A binder for this site on a DUF952 domain-containing protein from Hyphomicrobiales faces a mixed chemical problem. The surface combines charged side chains, aromatic rings and exposed backbone, and every polar group covered on binding needs a partner to make up for the water it loses.

Target: MTGDVYKILPRDIWQAFSTEGELRLHGVDARDGFVHLSAADQLQETLQLHFAGHDNLVVAAFAVDGLGEGLRWEASRNGVAFPHYYGVLGMAQVTAHFDISHGPAGHVLPDALTQRIA

Starting minibinder, 63 residues: SPFAFLTDEQLEYAIDVASDLMNEPGLGRNPAFREFAQALFREGYERRRAAARALGLPDYDEY

A model of the two together, with the target as the first chain:
């Protein structure tokens, strides 16, 4: 769905985000000073490249319209522009979330998410 | 490159505008515009990458 962008989170970070109401910068987000997000057609490759072998993941969806001026499209991996958010994501901005299972061939996306990003 | 006629300054301006339009429901949801915008972003990346390689700087990764 081209009107949404996605954040891949370990479940413990998702739970903290849910409790605190705002997403703290962690890992590469803290290093770079913005939240790394994925467009629908970027989500599966990002899972494969950077989350291989990680289970207990949550994918949170955010509407592009709900993020405002802080959302910038900046070229990164292989010259492809990815959505970067220069601001603090709030739980109120989450439009949906999806639990990601891990099968023998890697991450298995629930049907609801697969249909969204198709 | 189809963008070779743009100076670096003109290209950066076009990239900034394209980034804003990616956030708009009209053009930002249009697949042809998204493909065009990605080509523009890639041109900027390639020019910056060429400059960085001349200085020995590393490439950036996405997560």
């Amino acid at each position: 769905m081209t009107g949404d962008v996605y954040k891949i989170l370990p479940r413990d970070i998702w739970q903290a985000f849910s409790t605190e109401g705002e997403l703290r910068l962690h890992g590469v987000d803290a290093r770079d000073g913005f939240v790394h997000l994925s467009a629908a057609d970027q989500l599966q490759e990002t899972l494969q490249l950077h989350f291989a072998g990680h289970d207990n993941l949550v994918v949170a969806a955010f509407a592009v319209d709900g993020l405002g001026e802080g959302l910038r499209w900046e070229a990164s991996r292989n010259g492809v522009a990815f959505p970067h958010y220069y601001g603090v994501l709030g739980m109120a901005q989450v439009t949906a979330h999806f639990d990601i299972s891990h099968g023998p061939a890697g991450h298995v996306l629930p049907d609801a998410l697969t249909q969204r990003i198709a | 490159s189809p963008f070779a006629f743009l100076t670096d300054e003109q290209l950066e301006y076009a990239i900034d505008v394209a980034s804003d339009l990616m956030n708009e429901p009209g053009l930002g949801r249009n697949p042809a515009f998204r493909e065009f915008a990605q080509a523009l972003f890639r041109e900027g990346y390639e020019r910056r990458r060429a400059a960085a390689r001349a200085l020995g700087l590393p490439d950036y990764d996405e997560y």

All structures and binding effects here are predicted by computation, and none is measured in the laboratory. Replacements are always in the binder, and each mutant is built on the running best and compared with it.

## Mutant 1: Met22 to Lys

Met22, in the binder's first helix, packs against target Trp73. Modelled with the target, the Lys mutant is seemingly a weaker binder, and we drop it. No reliable pose emerges, but a charged tip plausibly suits this ring contact less well than methionine's nonpolar one.

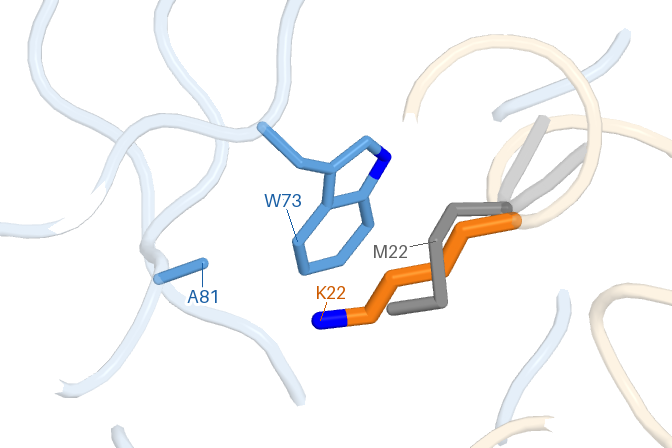
Met22 to Lys overlaid on the earlier pose near Trp73 and Ala81, with the old side chain gray, the new one orange and target residues blue. Each close-up shows one of several predicted models, with close polar atoms joined by dashes; the discussion ignores those that don't recur across predictions.

## Mutant 2: Arg42 to Val

Arg42, in the second helix, only grazes target Asn78 and Gly79. The replacement is predicted to enhance affinity, giving a new running best. Val42 packs on Gly79, and their backbones hydrogen-bond. Binder Tyr63 gains packing on target His36 and Thr46, while binder Glu62 loses a backbone hydrogen bond to target Arg77. A compact side chain probably lets the helix settle closer.

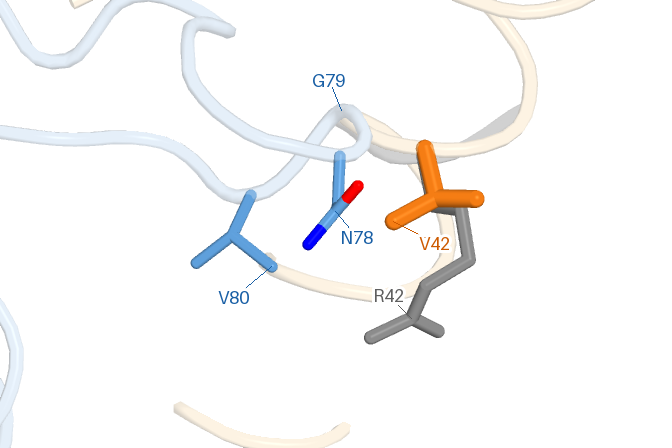
Arg42 to Val beside target Asn78, Gly79 and Val80.

## Mutant 3: Asp16 to Glu, Tyr63 to Lys

Asp16, in the first helix, forms a salt bridge with target Arg72. The terminal Tyr63 packs on target Val28, His36, Thr46 and His50. The interface is expected to become far weaker, so neither replacement stays. The pose is uncertain, and either lengthening the acid or losing the broad ring could be responsible.

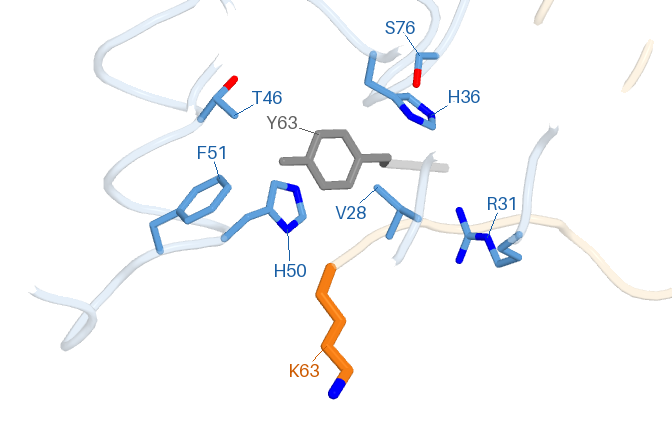
Tyr63 to Lys overlaid on the earlier pose, near target Val28, His36, Thr46 and His50.

## Mutant 4: Gln38 to Glu, Val42 to Gln

In the second helix, Gln38 hydrogen-bonds to the backbone of target Ala81, and Val42 rests on target Gly79. Predicted binding is much weaker, and we discard the pair. No dependable pose is found. Glutamate lacks the amide's hydrogen-bond donor, and a longer residue at 42 may crowd the contact, but the effects cannot be separated.

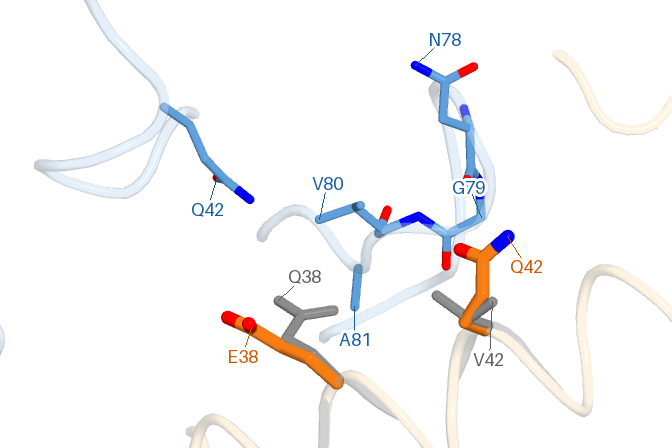
Gln38 to Glu and Val42 to Gln overlaid on the earlier pose, near target Gly79 and Ala81.

## Mutant 5: Gln38 to Leu, Asp61 to Asn

Gln38 both bonds to and packs on target Ala81, while Asp61, in the binder's tail, brushes target Arg31. Next to the running best, this mutant is predicted to bind far worse and is dropped. Its placement is unresolved. Leucine cannot make the hydrogen bond, though removing the tail's charge may also matter.

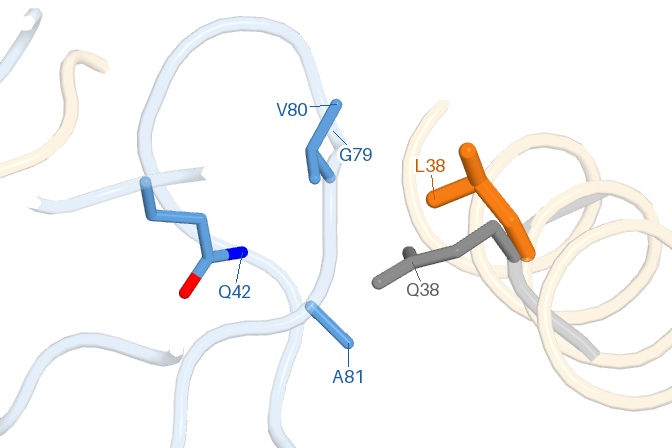
Gln38 to Leu overlaid on the earlier pose, near target Val80 and Ala81.

## Mutant 6: Phe41 to Trp, Glu62 to Asp

Phe41, in the second helix, packs on target Trp73 and Ala81, and Glu62, in the tail, lies against target Ser76. In the model this is seemingly a much weaker binder, and we set it aside. There is no trustworthy pose to inspect. The larger ring may not fit, or the shorter acid may disturb the tail.

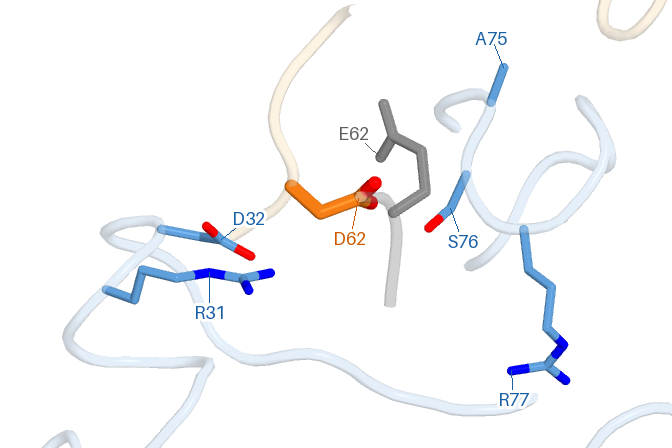
Glu62 to Asp overlaid on the earlier pose, near target Ser76 and Arg77.

## Mutant 7: Ala32 to Arg, Glu62 to Asp

Ala32, in the second helix, has no lasting target contact, and Glu62 packs on target Ser76. The pair is computed to enhance affinity and joins the running best. Arg32 also makes no lasting contact and Asp62 still meets Ser76, so the contacts leave the gain unexplained. Since Asp62 is tolerated here, Trp41 becomes the likelier cause of the previous loss.

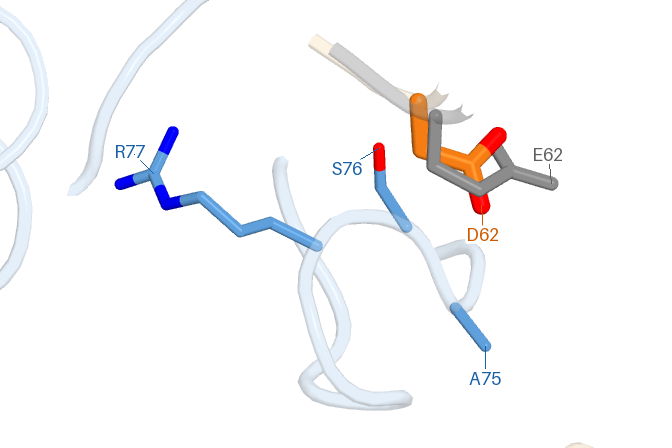
Glu62 to Asp beside target Ala75, Ser76 and Arg77.

## Mutant 8: Met22 to Leu, Asp62 to Glu

Met22 lies against target Trp73, and Asp62 against target Ser76. The modelled interface becomes weaker, so the running best stands. Both new residues keep those partners, and binder Asp61 even gains a salt bridge to target Arg31. Branched leucine may fit the ring less well than flexible methionine, or restoring Glu62 may undo the previous gain.

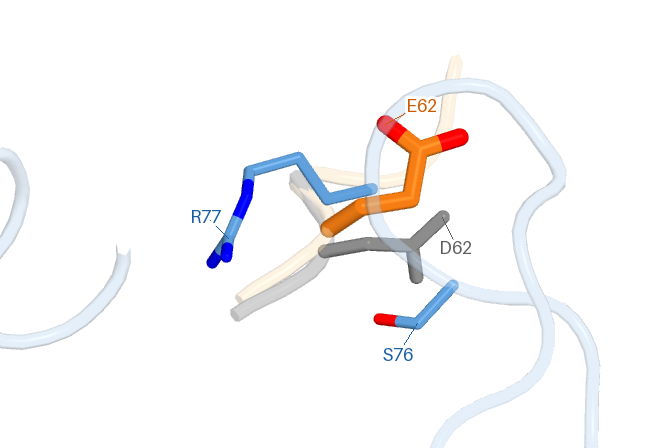
Asp62 to Glu beside target Ser76 and Arg77.

## Mutant 9: Phe41 to Lys

Phe41 covers target Trp73 and Ala81. Binding after this replacement is predicted to be far weaker, and we keep the phenylalanine. No reliable pose results. Lysine probably loses the flat packing surface and brings charge into a nonpolar patch. Together with the Trp mutant, this suggests that both shape and polarity matter here.

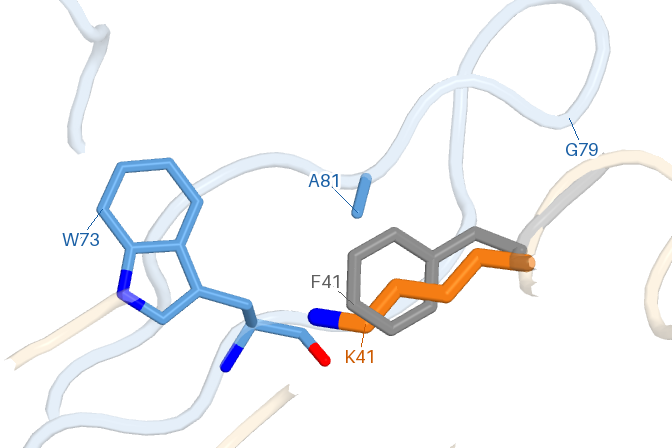
Phe41 to Lys overlaid on the earlier pose, near target Trp73, Gly79 and Ala81.

## Mutant 10: Ile15 to Val

Ile15, in the first helix, has no persistent contact with the target. The mutant is expected to bind about as well as the running best and is not adopted. Val15 likewise stays off the interface, which probably explains why losing a methyl group matters little.

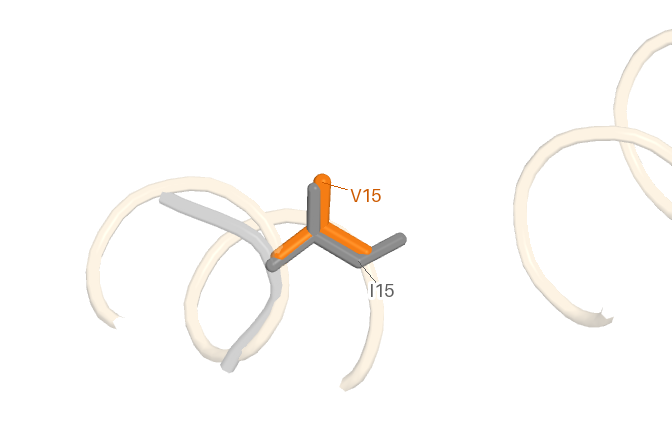
Ile15 to Val, with no target residue close enough to draw.

## Mutant 11: Asn23 to Met, Tyr60 to Lys

Asn23, in the first helix, packs on target Val64 and Leu71 and hydrogen-bonds to Trp73 and the Leu71 backbone. Tyr60, in the tail, has no stable contact at this stage. The modelled mutant appears to be a much weaker binder and is dropped. Its pose is uncertain. Losing the amide's hydrogen bonds is a plausible cause, although Lys60 may contribute.

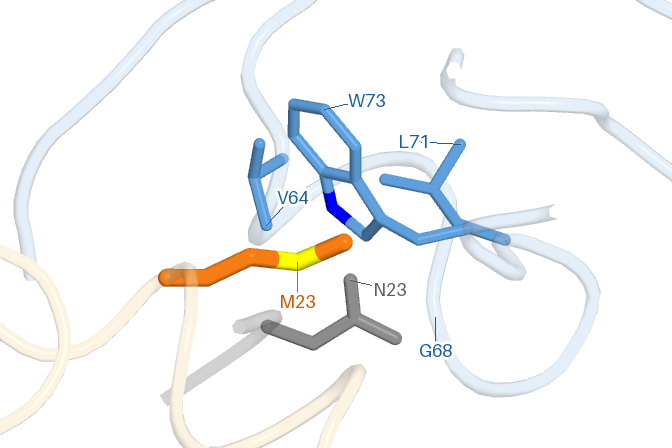
Asn23 to Met among target Val64, Gly68, Leu71 and Trp73.

## Mutant 12: Pro25 to Lys, Asp61 to Asn

Pro25, in the loop between the helices, barely reaches target Asp65, and Asp61 has a backbone hydrogen bond with target Arg31. The pair is predicted to reduce affinity sharply, and we keep neither. No convincing pose forms. Removing proline may loosen the loop, and Asn61 has now appeared in two large losses, though never alone.

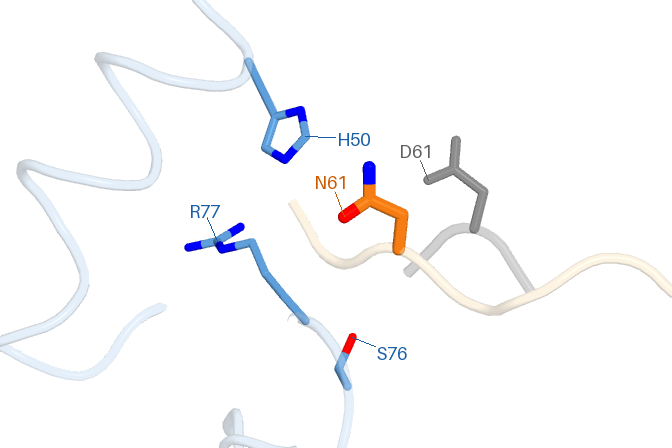
Asp61 to Asn near target His50, Ser76 and Arg77.

## Mutant 13: Glu24 to Asp, Leu27 to Ile

Glu24 and Leu27 sit in that same loop, neither in regular contact with the target. The interface is predicted to become stronger, and both replacements are carried forward. The new residues make no regular contact either, but nearby binder Arg29 gains packing on target Thr2. A subtly reshaped loop could account for this.

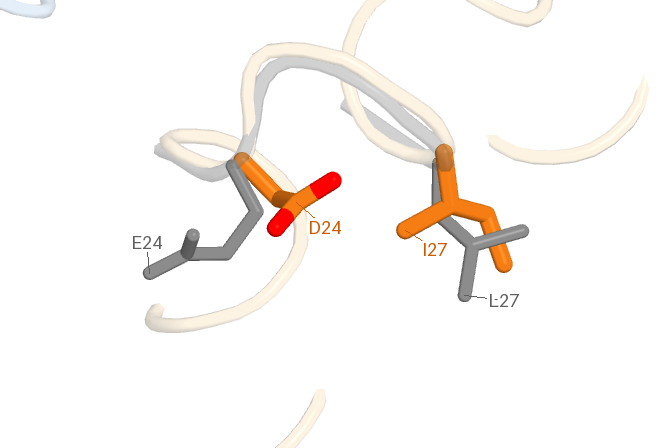
Glu24 to Asp and Leu27 to Ile, with no target residue close enough to draw.

## Mutant 14: Ile15 to Val, Ala52 to Arg

Ile15 and Ala52, one in each helix, hold no steady contact with the target. Computed binding is stronger, making this the running best. Both positions remain off the interface, so contacts offer no explanation. Val15 alone was about neutral on an earlier background, which points tentatively to Arg52 or to the combination.

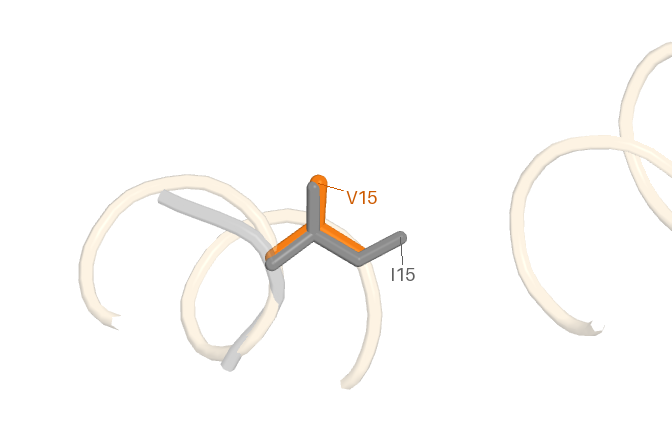
Ile15 to Val, again with no target residue within drawing range.

## Mutant 15: Arg29 to Tyr, Arg34 to Gln

Arg29, in the connecting loop, forms a salt bridge with target Asp65 and packs on Thr2 and Gly3. Arg34, in the second helix, also touches target Thr2. This mutant is expected to bind far worse than the running best and is discarded. Its pose is unresolved. Both positive charges are gone, and the forfeited salt bridge is a likely contributor.

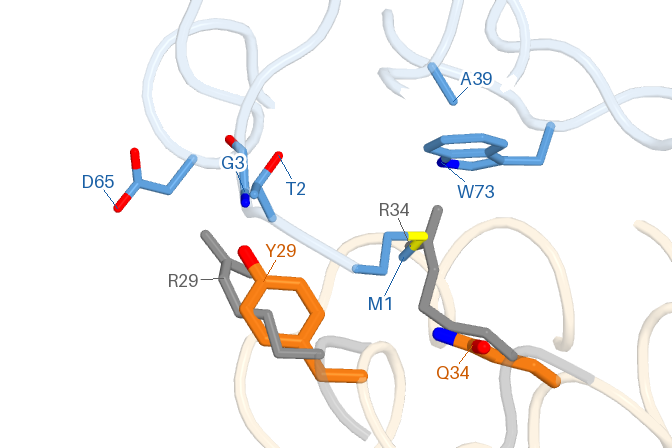
Arg29 to Tyr and Arg34 to Gln near target Thr2, Gly3 and Asp65.

## Mutant 16: Asp16 to His, Asp20 to Glu

Asp16 and Asp20, a helical turn apart, both form salt bridges with target Arg72. Modelled in the complex, the mutant is seemingly a far weaker binder, and both aspartates stay. Neither new residue holds a target contact, and binder Phe41 comes off target Trp73, despite new contacts at binder Gln38 and Asp61. Arg72 appears to need precisely placed negative charge.

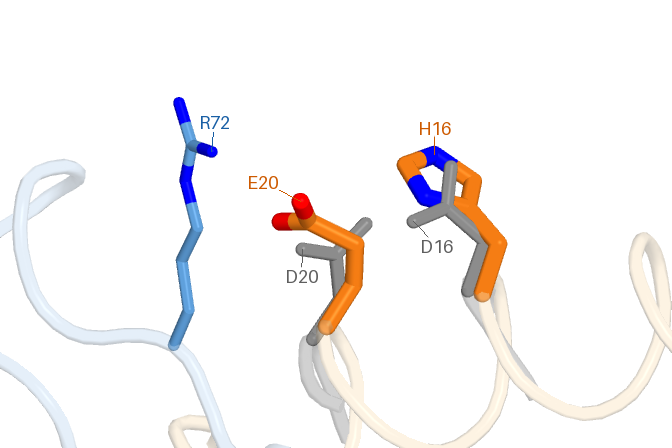
Asp16 to His and Asp20 to Glu beside target Arg72.

## Mutant 17: Ser19 to Val

Ser19, in the first helix, hydrogen-bonds to target Arg72 and the backbone of target Trp73, on which it also packs. The replacement is predicted to reduce affinity greatly, and we leave it out. The binder adopts a different pose, with Val19 against target Leu25 and Ala30. Valine is bulkier and has no hydroxyl, so it probably cannot occupy this close polar position.

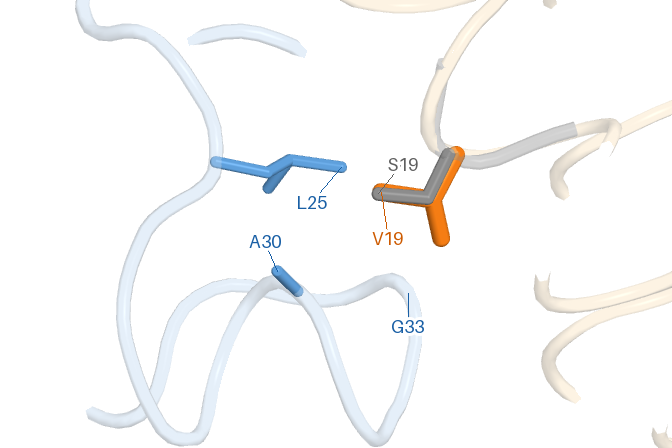
Ser19 to Val near target Leu25, Ala30 and Gly33, with the old binder laid onto the new pose.

## The design and its target

The overall best is mutant 14, predicted to bind far better than the start, with a confidently modelled interface. It carries Val15, Asp24, Ile27, Arg32, Val42, Arg52 and Asp62.

Final sequence: SPFAFLTDEQLEYAVDVASDLMNDPGIGRNPRFREFAQALFVEGYERRRAARRALGLPDYDDY

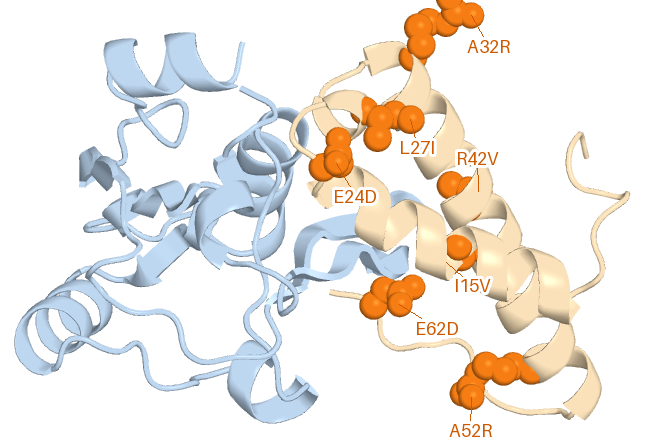
The final complex, with the target pale blue, the binder pale orange and side chains that differ from the start as orange spheres.

The predictions favor an interface centered on target Arg72 and Trp73. Binder Asp16 and Asp20 supply short acids for the arginine, Ser19 and Asn23 supply compact hydrogen-bonding groups for that strand, and Met22 and Phe41 give nonpolar cover to the tryptophan. Beside this center, they favor the Gln38 amide at target Ala81, a small Val42 at Gly79, and a positive Arg29 opposite Asp65. In the tail, they favor an acidic Asp61 near target Arg31 and an aromatic Tyr63 against Val28, His36, Thr46 and His50.

The clearest things to avoid, on these predictions, are lysine at 22 or 41 and valine in place of the hydroxyl at 19, each tested alone. Most other preferences rest on paired replacements and are less certain. The favored design keeps its main contact residues intact and trims position 42, with its remaining changes mostly outside the interface.